Mutating a nanobody against a Rhizobium response regulator

The target is a Rhizobium response regulator with CheY-like receiver, AAA-type ATPase and DNA-binding domains, though this sequence may cover just one domain: MGKLDRNAITILIVDDELSVRMALRAELEDAAMTVIEARNATEALRELEANMNIEAVLSDIRMPGGFDGVALARLVERRWPFVRILLTSGERAVSDRDLPSGTRYIAKPYESRQVVATIRGMVRGYA

The starting nanobody, numbered sequentially along its chain: EVQLVESGGGVVQPGGSLRLSCVASRITFPPKYMAWYRQTPGNQRDWLATITIDGDAVYADSVKGRFTVSRDNAKNTVYLQMNSLRPEDTALYYCRDDLGDYWGQGTLVTVSS

Predicted structure:
């Protein structure tokens, strides 16, 4: 039973830059996560509607067209309250009090291993 | 083949109000996410607001507090109430069925003295 455990985290990464998504995918897959990609908030909503297995979203706050990661996080909180959200930004300090429940923030620059550890803590709750 | 038609655009003075409508036709179910965008010449379309089928809405910072999106699912219609209009709100306004990637044809809003 346990060795066939399908507890791999399924994570949706949201970023408009291909090079960022490729680097994140490589690190997350090395950490045994299943990765789904989106280029913007609208594609992210499409993936969330299609994939009930998504457990976490990693999104840049700033995205082209103005539909930003904070607005996405608010919709996710309402529609998928158990999905955990990690937001990234280099330009804006955001206190945890301003974020929807289940949403945390990590400032750029970050190391990919820091992202992996944070996602695991948010989804599984252990170190 | 969903079809979206915007209406309600026009010329208004600064500080004025307009209400835009977007009627969706040729659909089986009301769209789960309807959105408003606007576009000025030489620029990409800017997202303004998204409303879910249940009526929950999120807004771009530039319009929050001035614009309100609402919907009437029985009429397959979404609305954008625009208050305290400014000259920089002058644009072509589009509604969109975000998940289906359908766009309306646009309605022009001009805010001018």
């Amino acid at each position: 039973m346990g060795k066939l455990d399908r507890n791999a985290i399924t994570i949706l990464i949201v970023d408009d830059e291909l090079s960022v998504r490729m680097a994140l995918r490589a690190e997350l897959e090395d950490a045994a996560m299943t990765v789904i990609e989106a280029r913007n908030a609208t594609e992210a909503l499409r993936e969330l509607e299609a994939n009930m297995n998504i457990e976490a979203v990693l999104s840049d706050i700033r995205m082209p067209g103005g539909f930003d990661g904070v607005a996405l996080a608010r919709l996710v909180e309402r529609r998928w309250p158990f999905v955990r959200i990690l937001l990234t930004s280099g330009e804006r300090a955001v206190s945890d009090r301003d974020l929807p429940s289940g949403t945390r923030y990590i400032a750029k620059p970050y190391e990919s291993r820091q992202v992996v550890a944070t996602i695991r803590g948010m989804v599984r709750g252990y170190a | 083949e969903v079809q979206l038609v915007e209406s309600g655009g026009g010329v208004v003075q600064p500080g004025g109000s307009l209400r835009l409508s977007c009627v969706a036709s040729r659909i089986t179910f009301p769209p789960k996410y309807m959105a408003w965008y606007r576009q000025t010449p030489g620029n990409q379309r800017d997202w303004l607001a998204t409303i879910t089928i249940d009526g929950d809405a999120v807004y771009a910072d530039s319009v929050k507090g001035r614009f309100t999106v609402s919907r009437d699912n029985a009429k397959n219609t979404v609305y954008l109430q625009m208050n305290s209009l400014r000259p920089e709100d002058t644009a072509l306004y589009y509604c969109r069925d975000d998940l289906g990637d359908y766009w309306g044809q646009g309605t022009l809003v001009t805010v001018s003295s």

All structures and effects on binding described here come from computation, not experiment.

What does Val58→Leu do? In the nanobody's CDR2, Val58 rests against the target's Leu75.

Result: The design is predicted to bind far worse, and no reliable complex emerges. Leucine is longer and branches farther from the backbone, so it may not fit the space that valine fills.

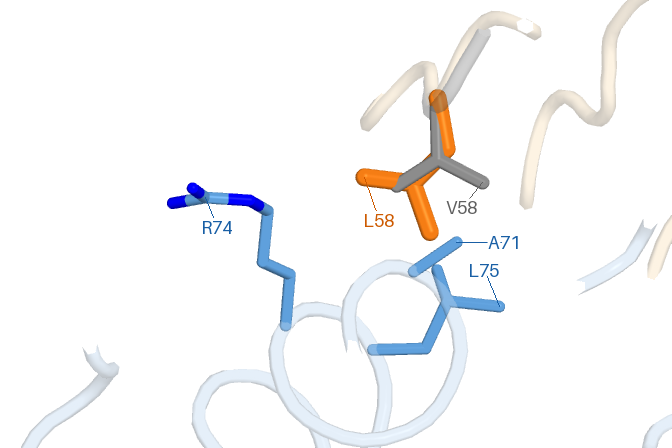
Val58→Leu overlaid on the earlier pose near target Ala71, Arg74 and Leu75, with the old side chain gray, the new one orange and target residues blue. In every panel, a dashed line is a polar contact in that particular model; the discussion ignores those that don't recur across predictions.

How about Tyr33→Asn? This CDR1 tyrosine lies against the target's Leu45 and Glu49 and hydrogen-bonds to Glu49 and Arg79.

Result: A large reduction in affinity is expected, with the binding position left uncertain. Asparagine can form hydrogen bonds, but probably lacks the ring's reach and packing surface.

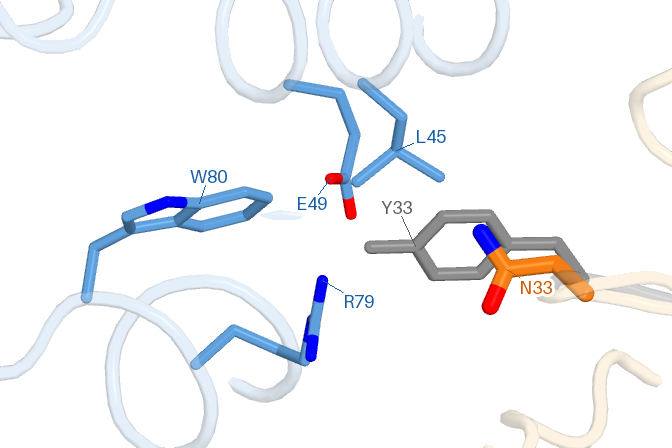
Tyr33→Asn overlaid on the earlier pose near target Leu45, Glu49 and Arg79.

What happens with Tyr33→Lys/Leu99→Phe? Alongside the same tyrosine, this changes CDR3's Leu99, which touches the target's Leu45 and Arg46 and makes a backbone hydrogen bond to Arg46.

Result: The pair is predicted to bind much worse and has no dependable pose. Lysine could in principle pair with the target's Glu49, but it cannot supply a flat ring. Either mutation could be responsible.

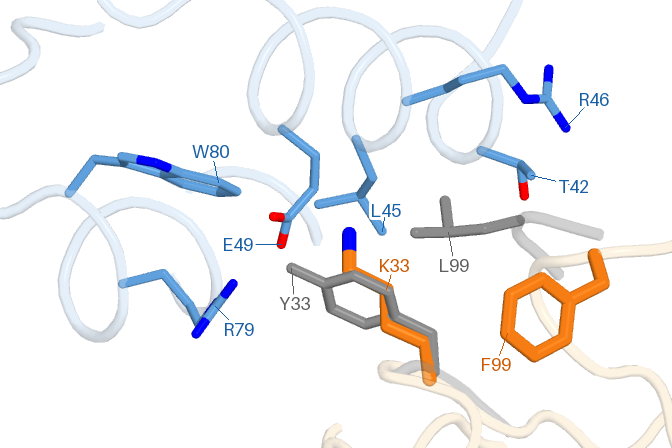
Tyr33→Lys/Leu99→Phe overlaid on the earlier pose near target Leu45, Arg46 and Glu49.

What about Asp54→Tyr/Asp56→Ala in CDR2? Asp54 only grazes the target's Arg79, while Asp56 sits against the target's Arg78 and forms a salt bridge with it.

Result: These mutations are expected to reduce affinity sharply, and the model finds no convincing complex. Removing two negative charges beside two arginines may be costly, especially as alanine offers little packing in exchange.

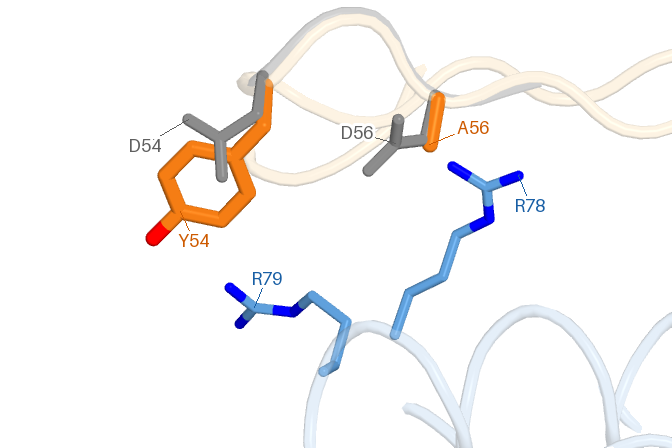
Asp54→Tyr/Asp56→Ala overlaid on the earlier pose near target Arg78 and Arg79.

How does Tyr33→Val fare? A small hydrophobic residue replaces the ring that contacts the target's Leu45, Glu49 and Arg79.

Result: This design is predicted to bind far worse, without a trustworthy pose. Taken with the asparagine and lysine designs, it suggests that the site needs tyrosine's combination of broad surface and hydrogen-bonding tip.

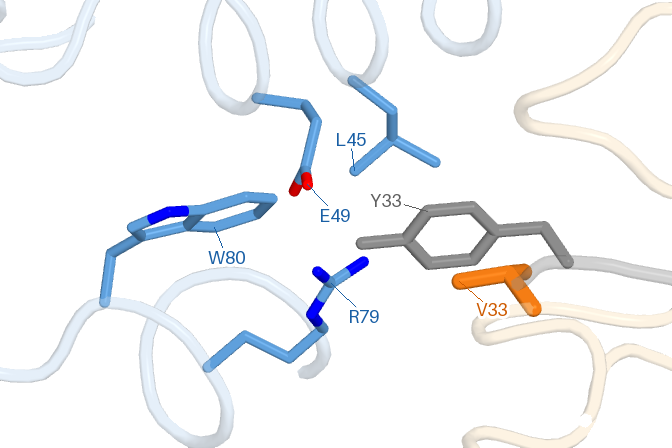
Tyr33→Val near target Leu45, Glu49 and Arg79.

What does Asp56→Glu/Leu99→Phe do? It lengthens the acid paired with the target's Arg78 and enlarges the leucine beside the target's Leu45 and Arg46.

Result: Affinity is expected to fall steeply, and the nanobody cannot be placed with confidence. Both designs containing Phe99 fare badly, hinting that the ring is too bulky, but neither tests it alone.

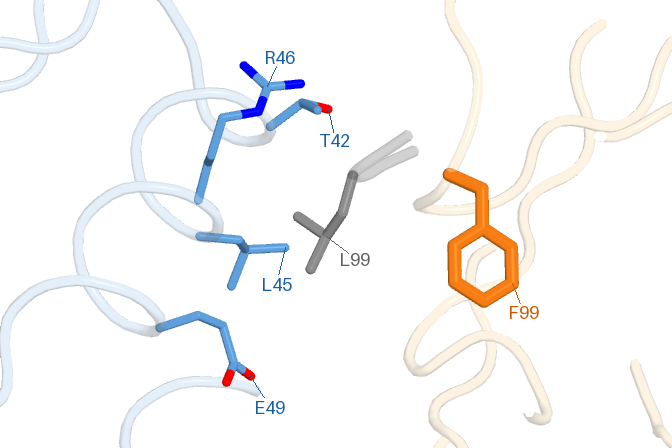
Leu99→Phe overlaid on the earlier pose near target Leu45 and Arg46.

What about Phe29→Gly/Gly100→Asn? Neither Phe29 in CDR1 nor Gly100 in CDR3 makes lasting contact with the target.

Result: The design is predicted to bind better and becomes the current lead. The new residues also stay clear of the target, and the only added contact puts the nanobody's Asp61 near a like charge, the target's Asp68. The contacts do not explain the gain.

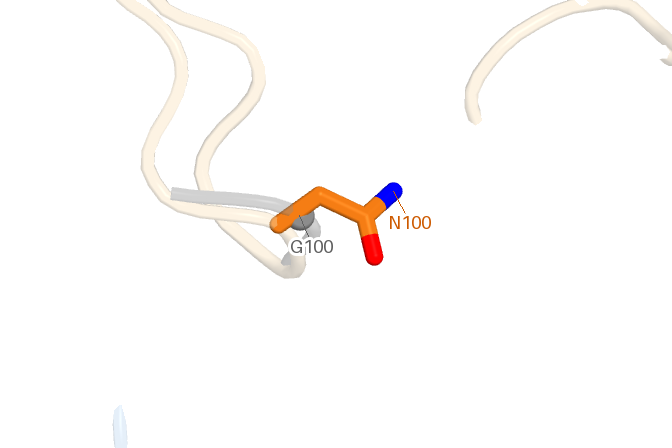
Gly100→Asn, with no target residue close enough to draw.

What follows from Asp98→Asn/Asn100→Gly? In CDR3, Asp98 leans on the target's Thr42 and makes a backbone hydrogen bond to Arg46, while Asn100 has no stable contact.

Result: The pair is predicted to bind much worse than the current lead, with no reliable pose. Asparagine keeps aspartate's shape but loses its charge, which may matter near the target's Arg46. The simultaneous return to Gly100 leaves the cause open.

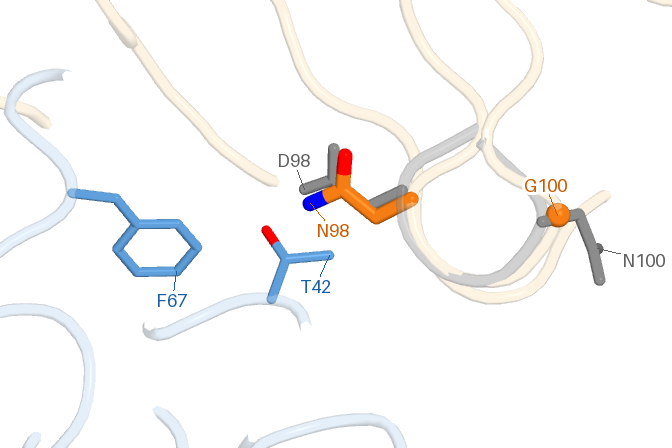
Asp98→Asn/Asn100→Gly overlaid on the earlier pose near target Thr42 and Phe67.

How does Asp56→Met fare? It trades the aspartate that pairs with the target's Arg78 for a long, uncharged side chain.

Result: The mutation is expected to enhance affinity and joins the current lead. Met56 lies against the target's Arg74, Leu75 and Arg78. The nanobody's Asp54 takes over the salt bridge to Arg78, and its Val58 now reaches the target's Ala71. Arginine has a hydrocarbon stem beneath its charged tip, so methionine probably gains by covering those stems and the leucine while a neighbor handles the charge.

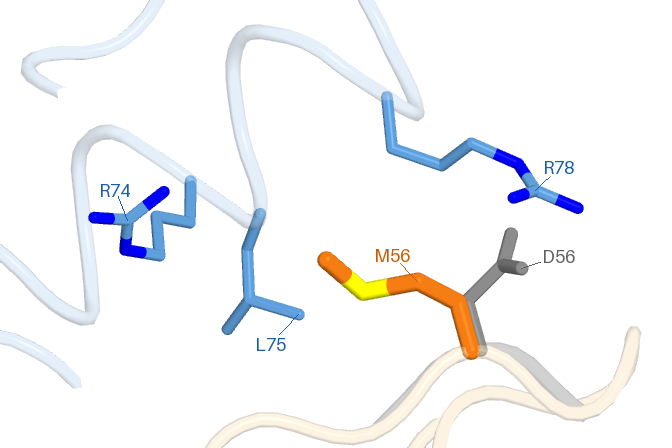
Asp56→Met near target Arg74, Leu75 and Arg78.

What does Thr52→Leu/Met56→Tyr do? In CDR2, Thr52 just brushes the target's Leu75, while Met56 covers Arg74, Leu75 and Arg78.

Result: This design is predicted to bind better and takes over as the current lead. Leu52 nestles against the target's Leu75, Arg78 and Arg79, and Tyr56 keeps Leu75 and Arg78 but loses Arg74. Together they probably bury more of this helix's nonpolar surface, though their separate contributions are unknown.

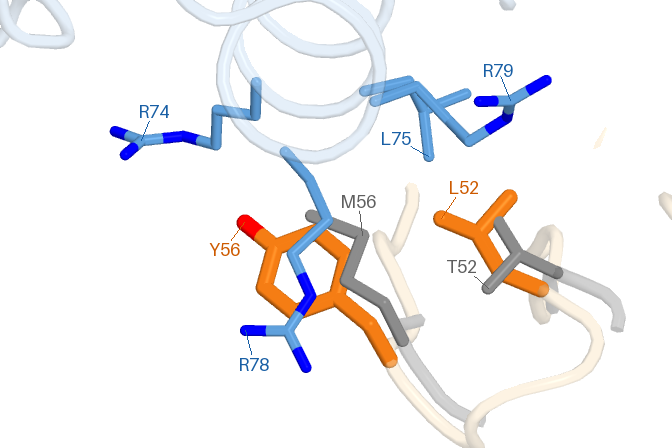
Thr52→Leu/Met56→Tyr near target Arg74, Leu75, Arg78 and Arg79.

What happens with Gly29→Phe/Pro31→Leu? Both positions are in CDR1, and neither consistently touches the target.

Result: Predicted binding is about the same, so the current lead stays. The larger side chains find no lasting contact either, which likely explains their lack of effect.

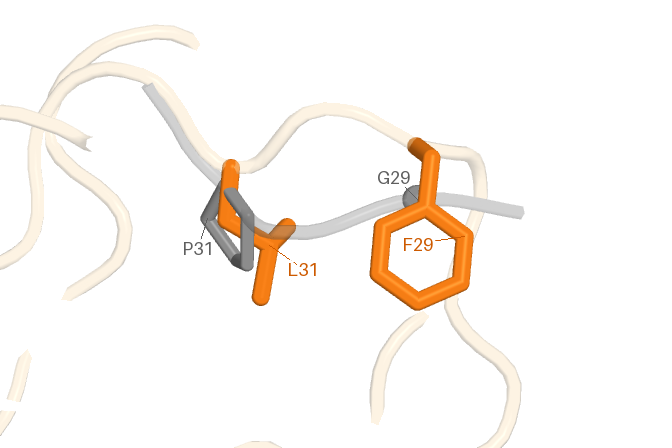
Gly29→Phe/Pro31→Leu, with no target residue close enough to draw.

How about Val58→Ile/Leu99→Gln? In the current lead, Val58 touches the target's Ala71, Arg74 and Leu75. Leu99 rests on the target's Arg46 and Glu49 and keeps its backbone hydrogen bond to Arg46.

Result: The mutations are expected to reduce affinity greatly. Ile58 retains Ala71 and Leu75 but loses Arg74, and Gln99 hardly reaches Arg46. The nanobody's Asp101 gains packing and a salt bridge with Arg46, and its Asp61 no longer sits near the target's Asp68, but these changes do not compensate. Lost packing at either mutated site could be the cause.

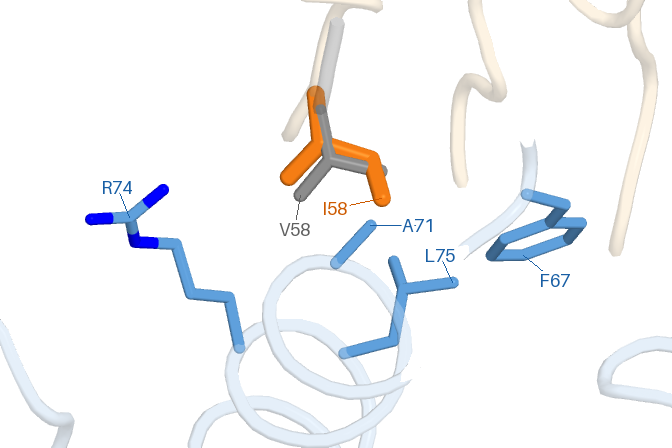
Val58→Ile near target Ala71, Arg74 and Leu75.

What does Leu52→Arg do? The leucine sits among the target's Leu75, Arg78 and Arg79.

Result: The design is predicted to bind far worse and yields no credible pose. A positive charge here would probably be repelled by the two arginines, while also giving up leucine's hydrophobic fit.

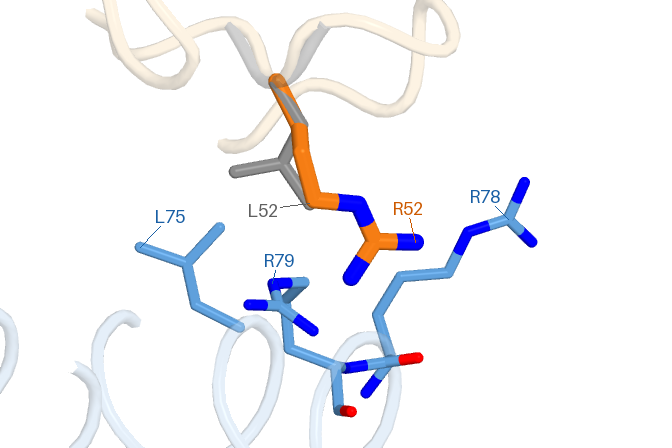
Leu52→Arg overlaid on the earlier pose near target Leu75, Arg78 and Arg79.

What about Pro31→Leu/Asn100→Gly? Neither the CDR1 proline nor the CDR3 asparagine has a steady partner on the target.

Result: Affinity is expected to stay roughly level, and the current lead is kept. Both new residues remain off the interface, although the nanobody's Asp101 picks up a salt bridge to the target's Arg46. Since Gly100 is tolerated here, Asp98→Asn looks the likelier cause of the earlier loss with Asp98→Asn/Asn100→Gly.

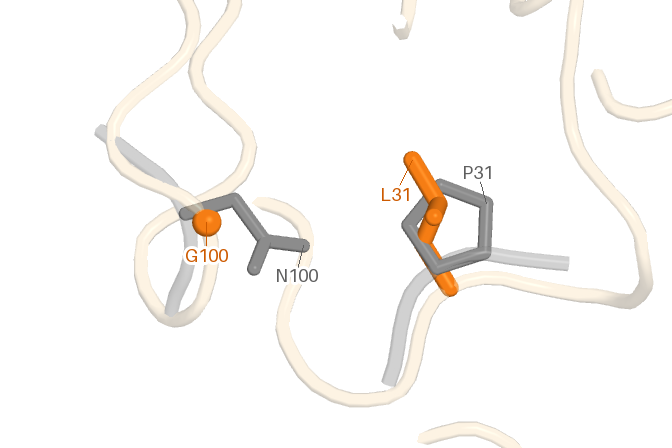
Pro31→Leu/Asn100→Gly, with no target residue close enough to draw.

What does Pro31→Leu do alone? It replaces a rigid CDR1 residue that makes no regular contact with the target.

Result: The design is predicted to bind about as well as the current lead and is not adopted. Leu31 gains no stable contact, and the loop apparently does not depend on proline's stiffness.

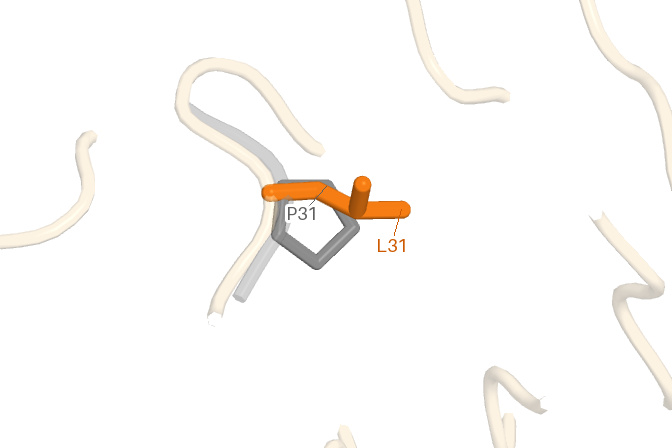
Pro31→Leu, with no target residue close enough to draw.

How does Tyr56→Asp/Asp98→Leu fare? Tyr56 covers the target's Leu75 and Arg78, while Asp98 touches the target's Thr42 and hydrogen-bonds to Arg46 through the backbone.

Result: A large drop in affinity is expected. Asp56 regains its salt bridge to Arg78 but misses Leu75, and Leu98 keeps the backbone bond but loses Thr42. The nanobody's Leu52 and Asp54 both lose their hold on Arg78, and its Val58 loses Ala71, while its Asp101 gains packing and a salt bridge with Arg46. The CDR2 contacts seem to depend on one another, though either mutation may contribute to the drop.

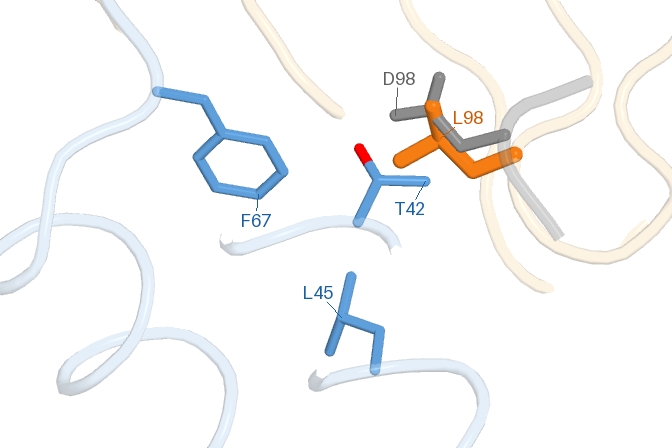
Asp98→Leu near target Thr42, Leu45 and Phe67.

What does Gly29→Phe do alone? It restores the original CDR1 residue where glycine has no lasting target contact.

Result: Little change in affinity is predicted, and the current lead stands. Phe29 stays off the interface, though the nanobody's Val58 loses contact with the target's Ala71. Positions 29 and 100 each tolerate reversal at this stage, so their earlier joint gain remains unexplained.

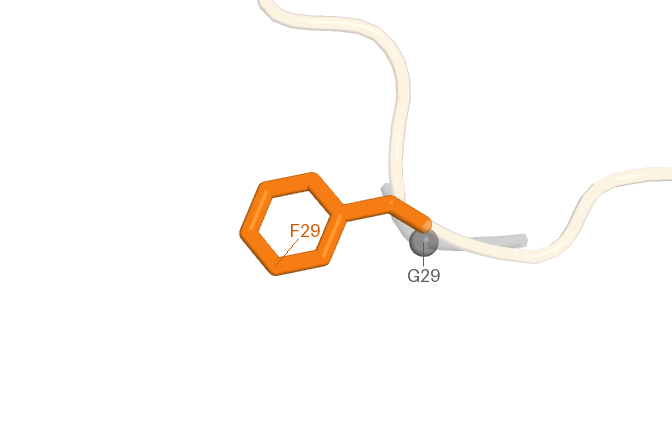
Gly29→Phe, with no target residue close enough to draw.

The best design overall carries Phe29→Gly/Thr52→Leu/Asp56→Tyr/Gly100→Asn. It has a confidently modelled interface and is predicted to bind far better than the starting nanobody: EVQLVESGGGVVQPGGSLRLSCVASRITGPPKYMAWYRQTPGNQRDWLATILIDGYAVYADSVKGRFTVSRDNAKNTVYLQMNSLRPEDTALYYCRDDLNDYWGQGTLVTVSS

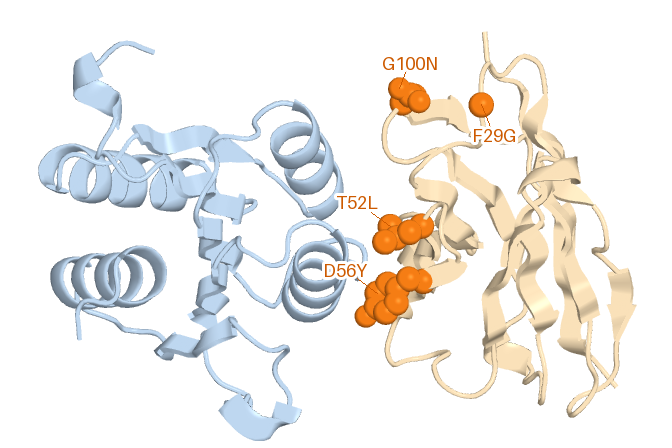
The final complex, with the target pale blue, the nanobody pale orange and the side chains that differ from the start as orange spheres.

So what does this target want? The predictions favor nonpolar coverage of the helix bearing its Ala71, Arg74, Leu75, Arg78 and Arg79. The nanobody's CDR2 supplies this with leucine at 52, a large uncharged residue such as tyrosine or methionine at 56, and a compact valine at 58. Asp54 sits alongside to pair with the target's Arg78.

On the target's other contacted helix, the predictions favor keeping the nanobody's Tyr33 against Leu45 and Glu49, its Asp98 by Thr42 and Arg46, and its Leu99 against Arg46 and Glu49. The evidence for the last two comes only from paired mutations. The nanobody's Lys32 also forms a salt bridge with the target's Glu49, and its framework Trp47 contacts the target's Gly65 to Phe67 loop and Ala71, though neither is tested by mutation.

The predictions argue against a positive charge at nanobody position 52, a larger side chain at 58, and giving up the ring at 33. Positions 29, 31 and 100 appear more forgiving. An extra salt bridge to the target's Arg46 never accompanies a predicted gain here, so it looks like a poor trade for close packing.